# A nanobody against the sulfurtransferase GlpE

The surface that the nanobody covered on GlpE, a thiosulfate sulfurtransferase from Alphaproteobacteria, consisted of a helical face and its neighbouring loops. It mixed threonines and basic side chains with leucine, isoleucine and tryptophan.

Target: MQIYQNSEITVHQLNELREEDKKIQILDVREDTERDHAHIKKSIHIKLNEITRRLTELDKNRNIFVMCHTGTRSHTVVKWLKSQGYHHSVNVLGGIDAWAALIDRSIRRY

Starting nanobody: QVQLVESGGGLVQAGGSLRLSCAASGFTFGIEAMAWFRRAPGKEREFVAAIILDVGVKFYTDSVKGRFTISRDHAKNTVSLQMNSLRPEDTAVYYCAARMNDYDGRTVLEYWGQGTRVTVSA

Structure prediction before any mutation:
């Protein structure tokens, strides 16, 4: 079980893990309009106002890489998830914006 | 020059109420989230509540849900924590935290206040 320092990961590190394990949990906590604009394929979408009632959709025993637009909303979600016993929650630094800029340029930025 | 200042702590009997405030100043970027943490004597700091300011979504740890309410003051970058039905186990130093991206949008910046003490007597 991998523990990430300060519960953070870069988009480059996330991309390497995703290439090694196609079943990693990437949680997108953005609003519907943001998700409809662009998203990472096969990521799990749970809006902020739904996450508290939909926690059981996440595998608590595996890393959960939490993503928003630029990393601030998801940073807060990670702190809360840990308080809920989801100790393997990790914030994606720079969010989907960094992913679009550095990993997959086909994703539209906003 | 960046500051978070907590206020409103004090001594209160069990079953009572307190309202904490956290005022943020000196920030040049928009604050995106604010949160309360607490540290009880001999324990690690724990998450209490947070609000995502642009959408107003609130999060609470289980032990305070239904008793504590986080809210924002529309006039300023200020949040409050209304604490009702207080219990001795709520005794702690309460810390405000603010979160934002830097101007490049690639780093989550996190700032902390110095804390305000809350003591709940039996």
């Amino acid at each position: 079980m991998q523990i990430y320092q300060n519960s953070e990961i870069t988009v480059h590190q996330l991309n390497e893990l995703r290439e090694e394990d196609k079943k990693i949990q990437i949680l997108d906590v953005r609003e519907d309009t943001e998700r409809d604009h662009a998203h990472i394929k096969k990521s799990i979408h749970i809006k902020l106002n739904e996450i508290t009632r939909r926690l059981t959709e996440l595998d608590k025993n595996r890393n959960i890489f939490v993503m928003c637009h630029t990393g601030t909303r998801s940073h807060t979600v990670v702190k809360w998830l840990k308080s809920q016993g989801y100790h393997h929650s990790v914030n994606v630094l720079g969010g989907i914006d960094a992913w679009a800029a550095l990993i997959d340029r086909s994703i539209r930025r906003y | 020059q960046v500051q978070l200042v907590e206020s409103g702590g004090g001594l209160v009997q069990a079953g009572g109420s307190l309202r904490l405030s956290c005022a943020a100043s000196g920030f040049t970027f928009g604050i995106e989230a604010m949160a309360w943490f607490r540290r009880a004597p001999g324990k690690e700091r724990e998450f209490v509540a947070a609000i995502i300011l642009d959408v107003g979504v609130k999060f609470y740890t289980d032990s305070v849900k239904g008793r504590f309410t986080i809210s924002r003051d529309h006039a300023k970058n200020t949040v409050s924590l209304q604490m009702n039905s207080l219990r001795p186990e709520d005794t702690a130093v309460y810390y405000c935290a603010a979160r934002m991206n830097d101007y490049d949008g690639r780093t989550v910046l996190e700032y902390w206040g110095q804390g305000t003490r809350v003591t709940v007597s039996a």

All complex structures, and the binding effects drawn from them, were computed rather than measured. Each step mutated the reference, meaning the best design so far. Numbering is sequential along each chain and follows no antibody scheme.

## 1. R106G

R106G in CDR3 was expected to leave affinity essentially unchanged. Arginine had sat near the like charge of target R109, whereas glycine only grazed target T70, L93 and G94. Any relief of repulsion apparently counted for little, and R106 stayed.

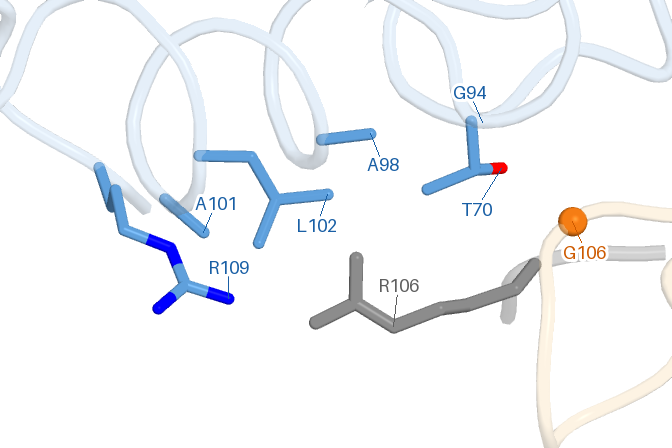
R106G, with the old side chain in gray, the new residue in orange and target residues, including T70, G94 and R109, in blue. Dashes in these pictures mark polar contacts in a single prediction; the text goes by what most predictions agree on, which may be fewer bonds.

## 2. D104R

D104R in CDR3 was expected to enhance affinity and was carried forward. Neither residue made a lasting contact with GlpE, so direct contacts did not explain the benefit of reversing this charge.

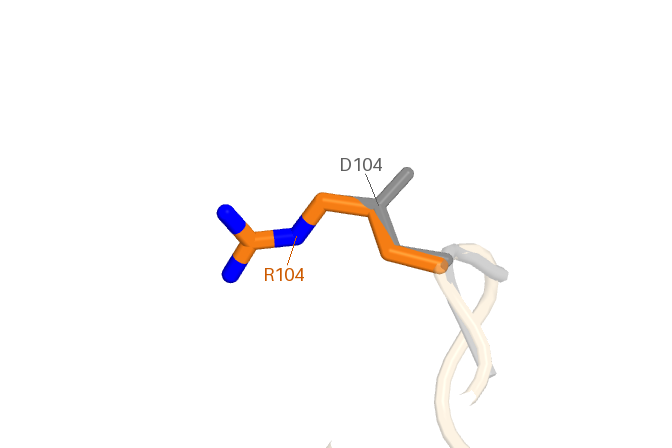
D104R, with no target residue near enough to be drawn.

## 3. V57K

A large reduction in affinity was predicted for V57K in CDR2. Lysine lay against target L48 and N49 just as valine had, suggesting that the cost came from placing a charge beside leucine. A new salt bridge between binder R99 and target E8 did not compensate.

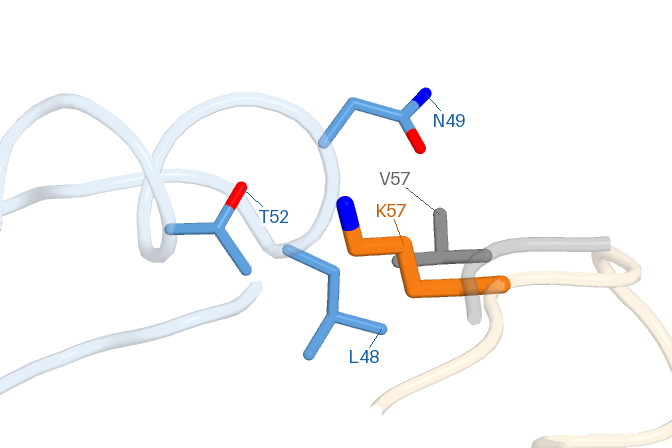
V57K beside target L48, N49 and T52.

## 4. A33H

The CDR1 mutation A33H was expected to reduce affinity sharply. Alanine had only brushed target T76, while histidine pressed against target T72. Binder R99 gained a salt bridge to target E8, but binder V108 lost its contact with target H75. The ring may have been too bulky so close to the helix.

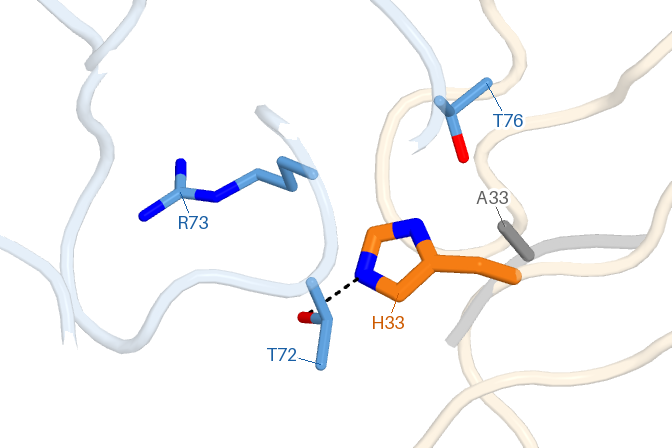
A33H with target T72, R73 and T76.

## 5. N101Y

With N101Y in CDR3, predicted affinity rose, and the variant became the reference. Asparagine had hydrogen-bonded to target T70 and T72. Tyrosine gave up those bonds but still rested on T70. A broad aromatic face probably suited this loop better than a small amide, whose hydrogen bonds must repay the cost of shedding water.

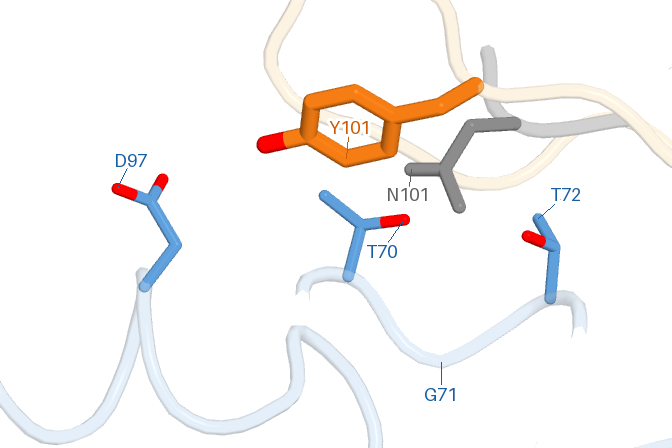
N101Y near target T70, G71, T72 and D97.

## 6. A33L

A33L was expected to reduce affinity greatly. Alanine had fitted lightly against target T76, but with leucine the complex could not be modelled reliably. Since leucine is nonpolar, size seemed the likeliest problem it shared with histidine.

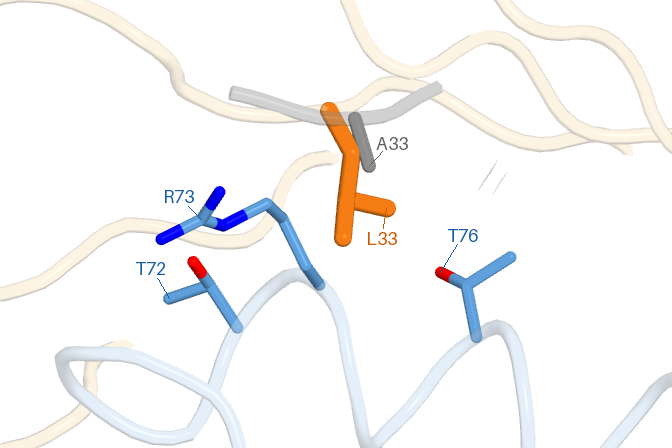
A33L with target T72, R73 and T76.

## 7. E110D

Shortening a CDR3 side chain through E110D was expected to enhance affinity, and the mutation was kept. Glutamate had skimmed target H75, whereas aspartate had no stable partner. Binder E32 also lost its packing against target T72, and binder R106 its salt bridge to target D97. These losses left the improvement unexplained.

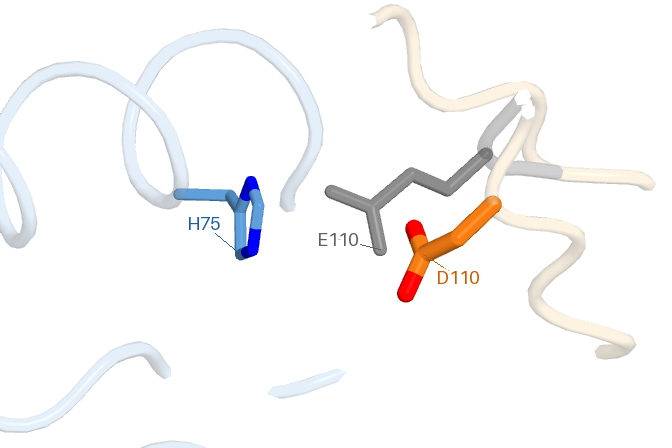
E110D beside target H75.

## 8. Y103F

Little change in affinity was predicted for Y103F in CDR3. Tyrosine had made only glancing contact with target T70, while phenylalanine, lacking the hydroxyl, settled against target H69, T70 and D97. Binder Y101 gained a hydrogen bond to target D97, and binder R106 a contact with target A101. The added contacts brought no clear advantage, so Y103 remained.

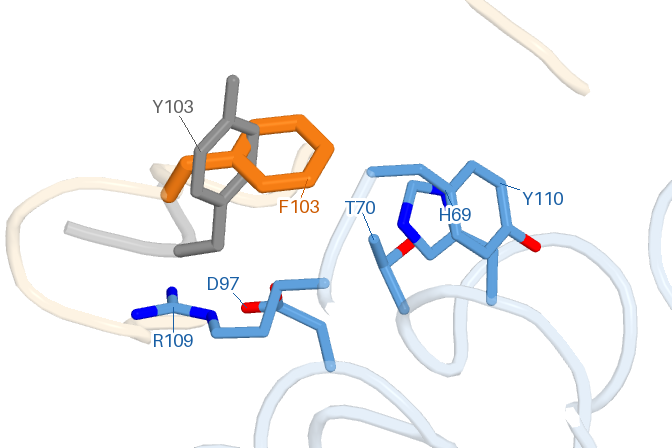
Y103F among target residues including H69, T70 and D97.

## 9. Y101P

Y101P was expected to reduce affinity severely. Tyrosine had covered target T70 and G94, but proline scarcely reached target T70 and T72, although binder E32 regained its packing against T72. Loss of the aromatic surface was a plausible cause, perhaps compounded by proline's constraint on the backbone.

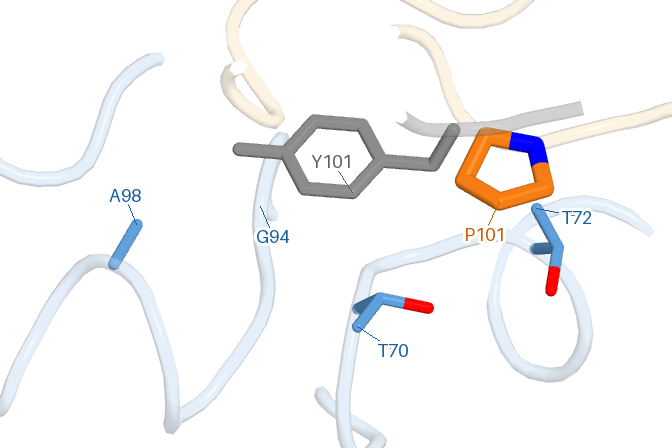
Y101P with target T70, T72, G94 and A98.

## 10. F59R

Predicted affinity fell steeply with F59R in CDR2. Phenylalanine had nestled among target I51, T52, V77 and W80, and the arginine variant yielded no trustworthy binding arrangement. This largely hydrophobic patch probably could not accommodate a charged group in place of the ring.

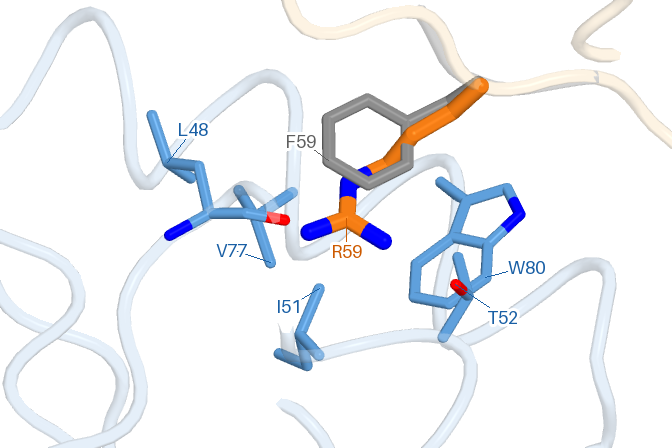
F59R laid onto the reference's pose, with target L48, I51, T52, V77 and W80.

## 11. I52V

I52V in CDR2 was expected to be roughly neutral for affinity and was not adopted. Valine kept isoleucine's contacts with target L48 and R73 but lost the one with T76, while binder F59 gained a contact with target L48. The site seemed to tolerate a slightly smaller branched side chain.

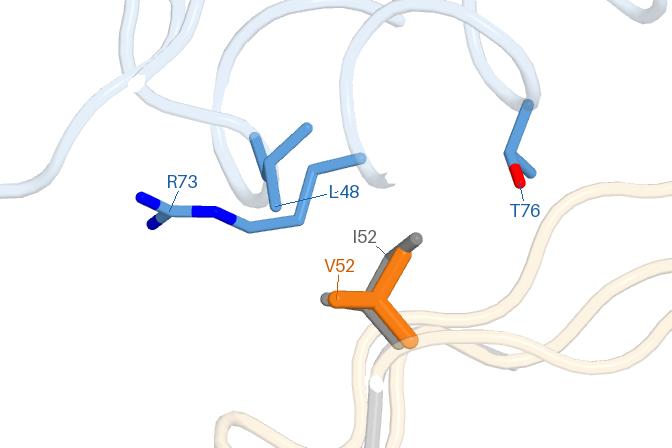
I52V against target L48, R73 and T76.

## 12. Y101R

For Y101R, the prediction was a large loss of affinity. Tyrosine's packing against target T70 and G94 gave way to marginal contact with T70 and T72, while binder E32 again leaned on target T72. A long, flexible cation appeared to be a poor substitute for the aromatic ring.

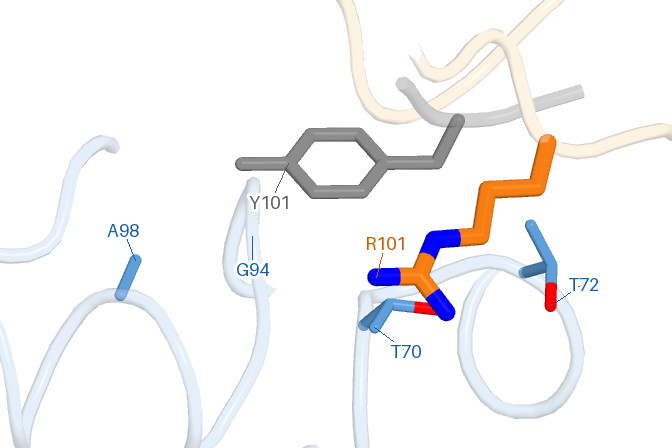
Y101R near target T70, T72, G94 and A98.

## 13. V55T

The CDR2 mutation V55T left expected affinity about where it was, and the reference stood. Valine had lightly touched target E31 and L48. Threonine brushed only E31, and binder F59 picked up a contact with target L48. The position was probably too peripheral for a hydroxyl to matter.

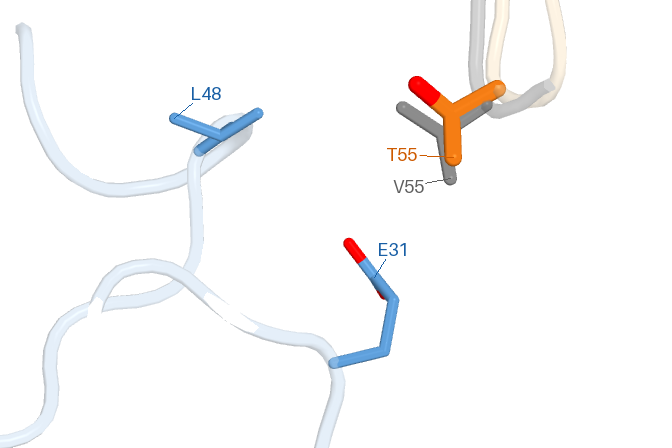
V55T beside target E31 and L48.

## 14. I52F

I52F was expected to reduce affinity. Phenylalanine retained the contacts with target L48, R73 and T76 and also reached V77. Given that valine was tolerated, this wider reach may have reflected crowding more than a better fit.

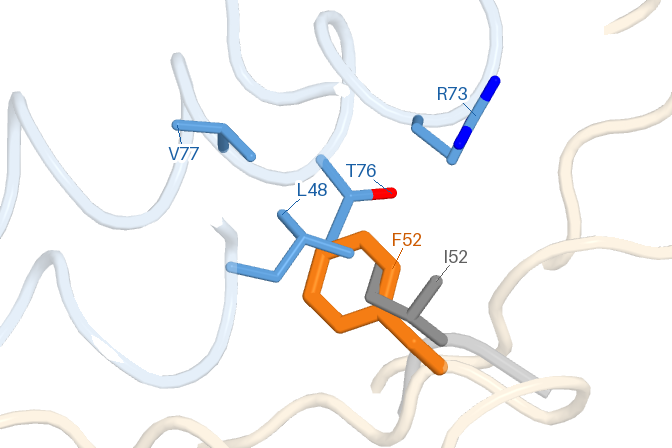
I52F with target L48, R73, T76 and V77.

## 15. A33R

A33R was predicted to reduce affinity strongly. Where alanine had just met target T76, arginine lay against it and hydrogen-bonded to target H75. Binder E32 added contacts with target T70 and T72, as did binder A50 with target T76. Three chemically different replacements had now fared poorly, which pointed to a limit on size.

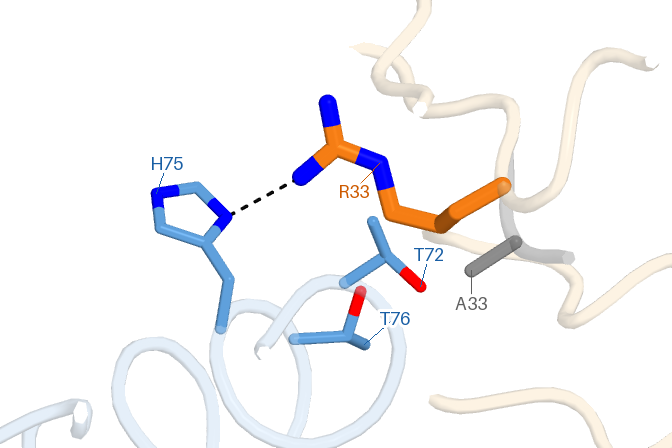
A33R beside target T72, H75 and T76.

## 16. I52Y

A steep drop in affinity was expected from I52Y. Isoleucine had fitted among target L48, R73 and T76, but the tyrosine variant could not be placed with confidence. By inference, it added the cost of burying a hydroxyl to the crowding suspected for phenylalanine.

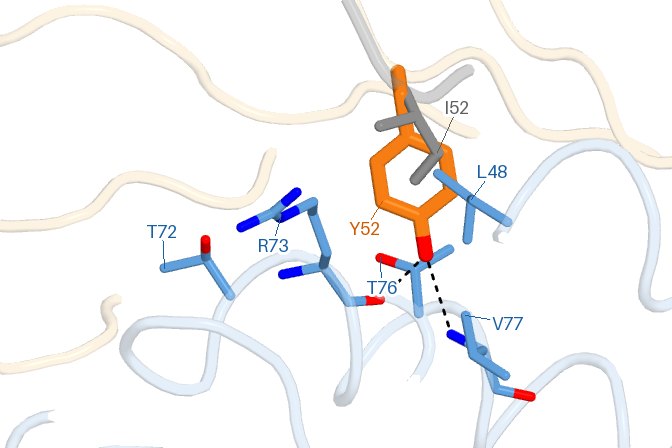
I52Y with target L48, T72, R73, T76 and V77.

## 17. Y101E

Y101E was expected to reduce affinity. Glutamate kept only a faint contact with target T70 and lost the one with G94. Like proline and arginine, it apparently could not reproduce the packing of the tyrosine ring.

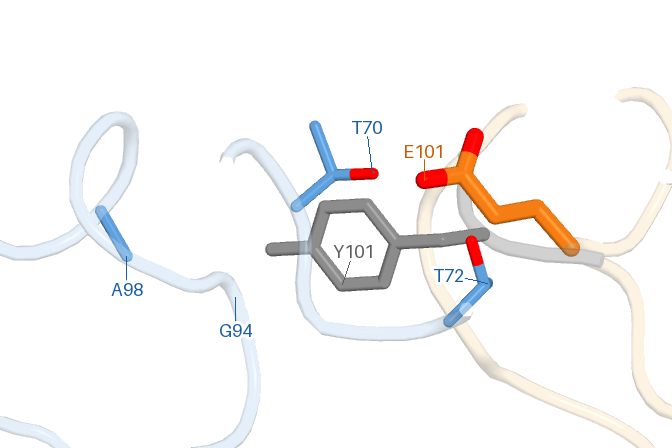
Y101E near target T70, T72, G94 and A98.

## The resulting design

The best design was D104R/N101Y/E110D, whose mutations all lay in CDR3 and together were expected to enhance affinity greatly over the start.

Final nanobody: QVQLVESGGGLVQAGGSLRLSCAASGFTFGIEAMAWFRRAPGKEREFVAAIILDVGVKFYTDSVKGRFTISRDHAKNTVSLQMNSLRPEDTAVYYCAARMYDYRGRTVLDYWGQGTRVTVSA

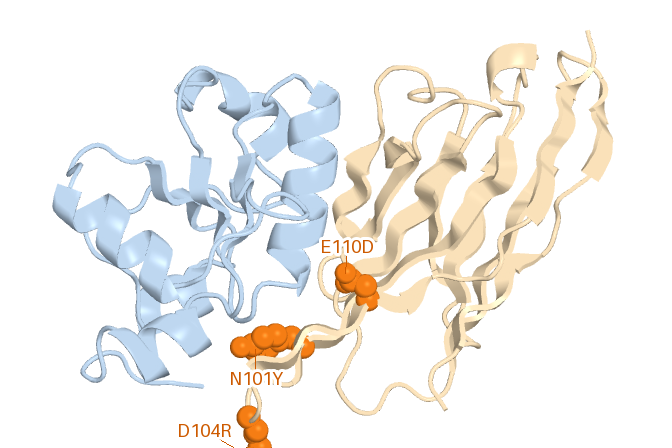
The final complex, with GlpE in pale blue, the nanobody in pale orange and the side chains changed by D104R/N101Y/E110D as orange spheres.

## What this surface asked of a binder

The predictions favored a hydrophobic CDR2. Binder F59 supplied an aromatic ring for the patch around target W80, V57 a small nonpolar group beside target L48, and position 52 a branched aliphatic side chain, either isoleucine or valine. In CDR3 they favored tyrosine at 101, lying over target T70 and G94. Arginine at 104 and aspartate at 110 were also preferred, for reasons the contacts did not reveal.

Other binder residues contributed to the modelled interface but were never varied. In the framework, F37 and F47 lay against target K79, while the Y60 backbone and D62 hydrogen-bonded to target W80 and Q84, respectively. Binder E32 formed a salt bridge with target R73, and binder R99 another with target E8.

The predictions argued against positive charge at binder positions 57 and 59, aromatic rings at 52, bulky replacements for alanine at 33, and proline or charged residues at 101. Overall they favored side chains of suitable size and polarity, and additional contacts alone were a poor guide to expected affinity.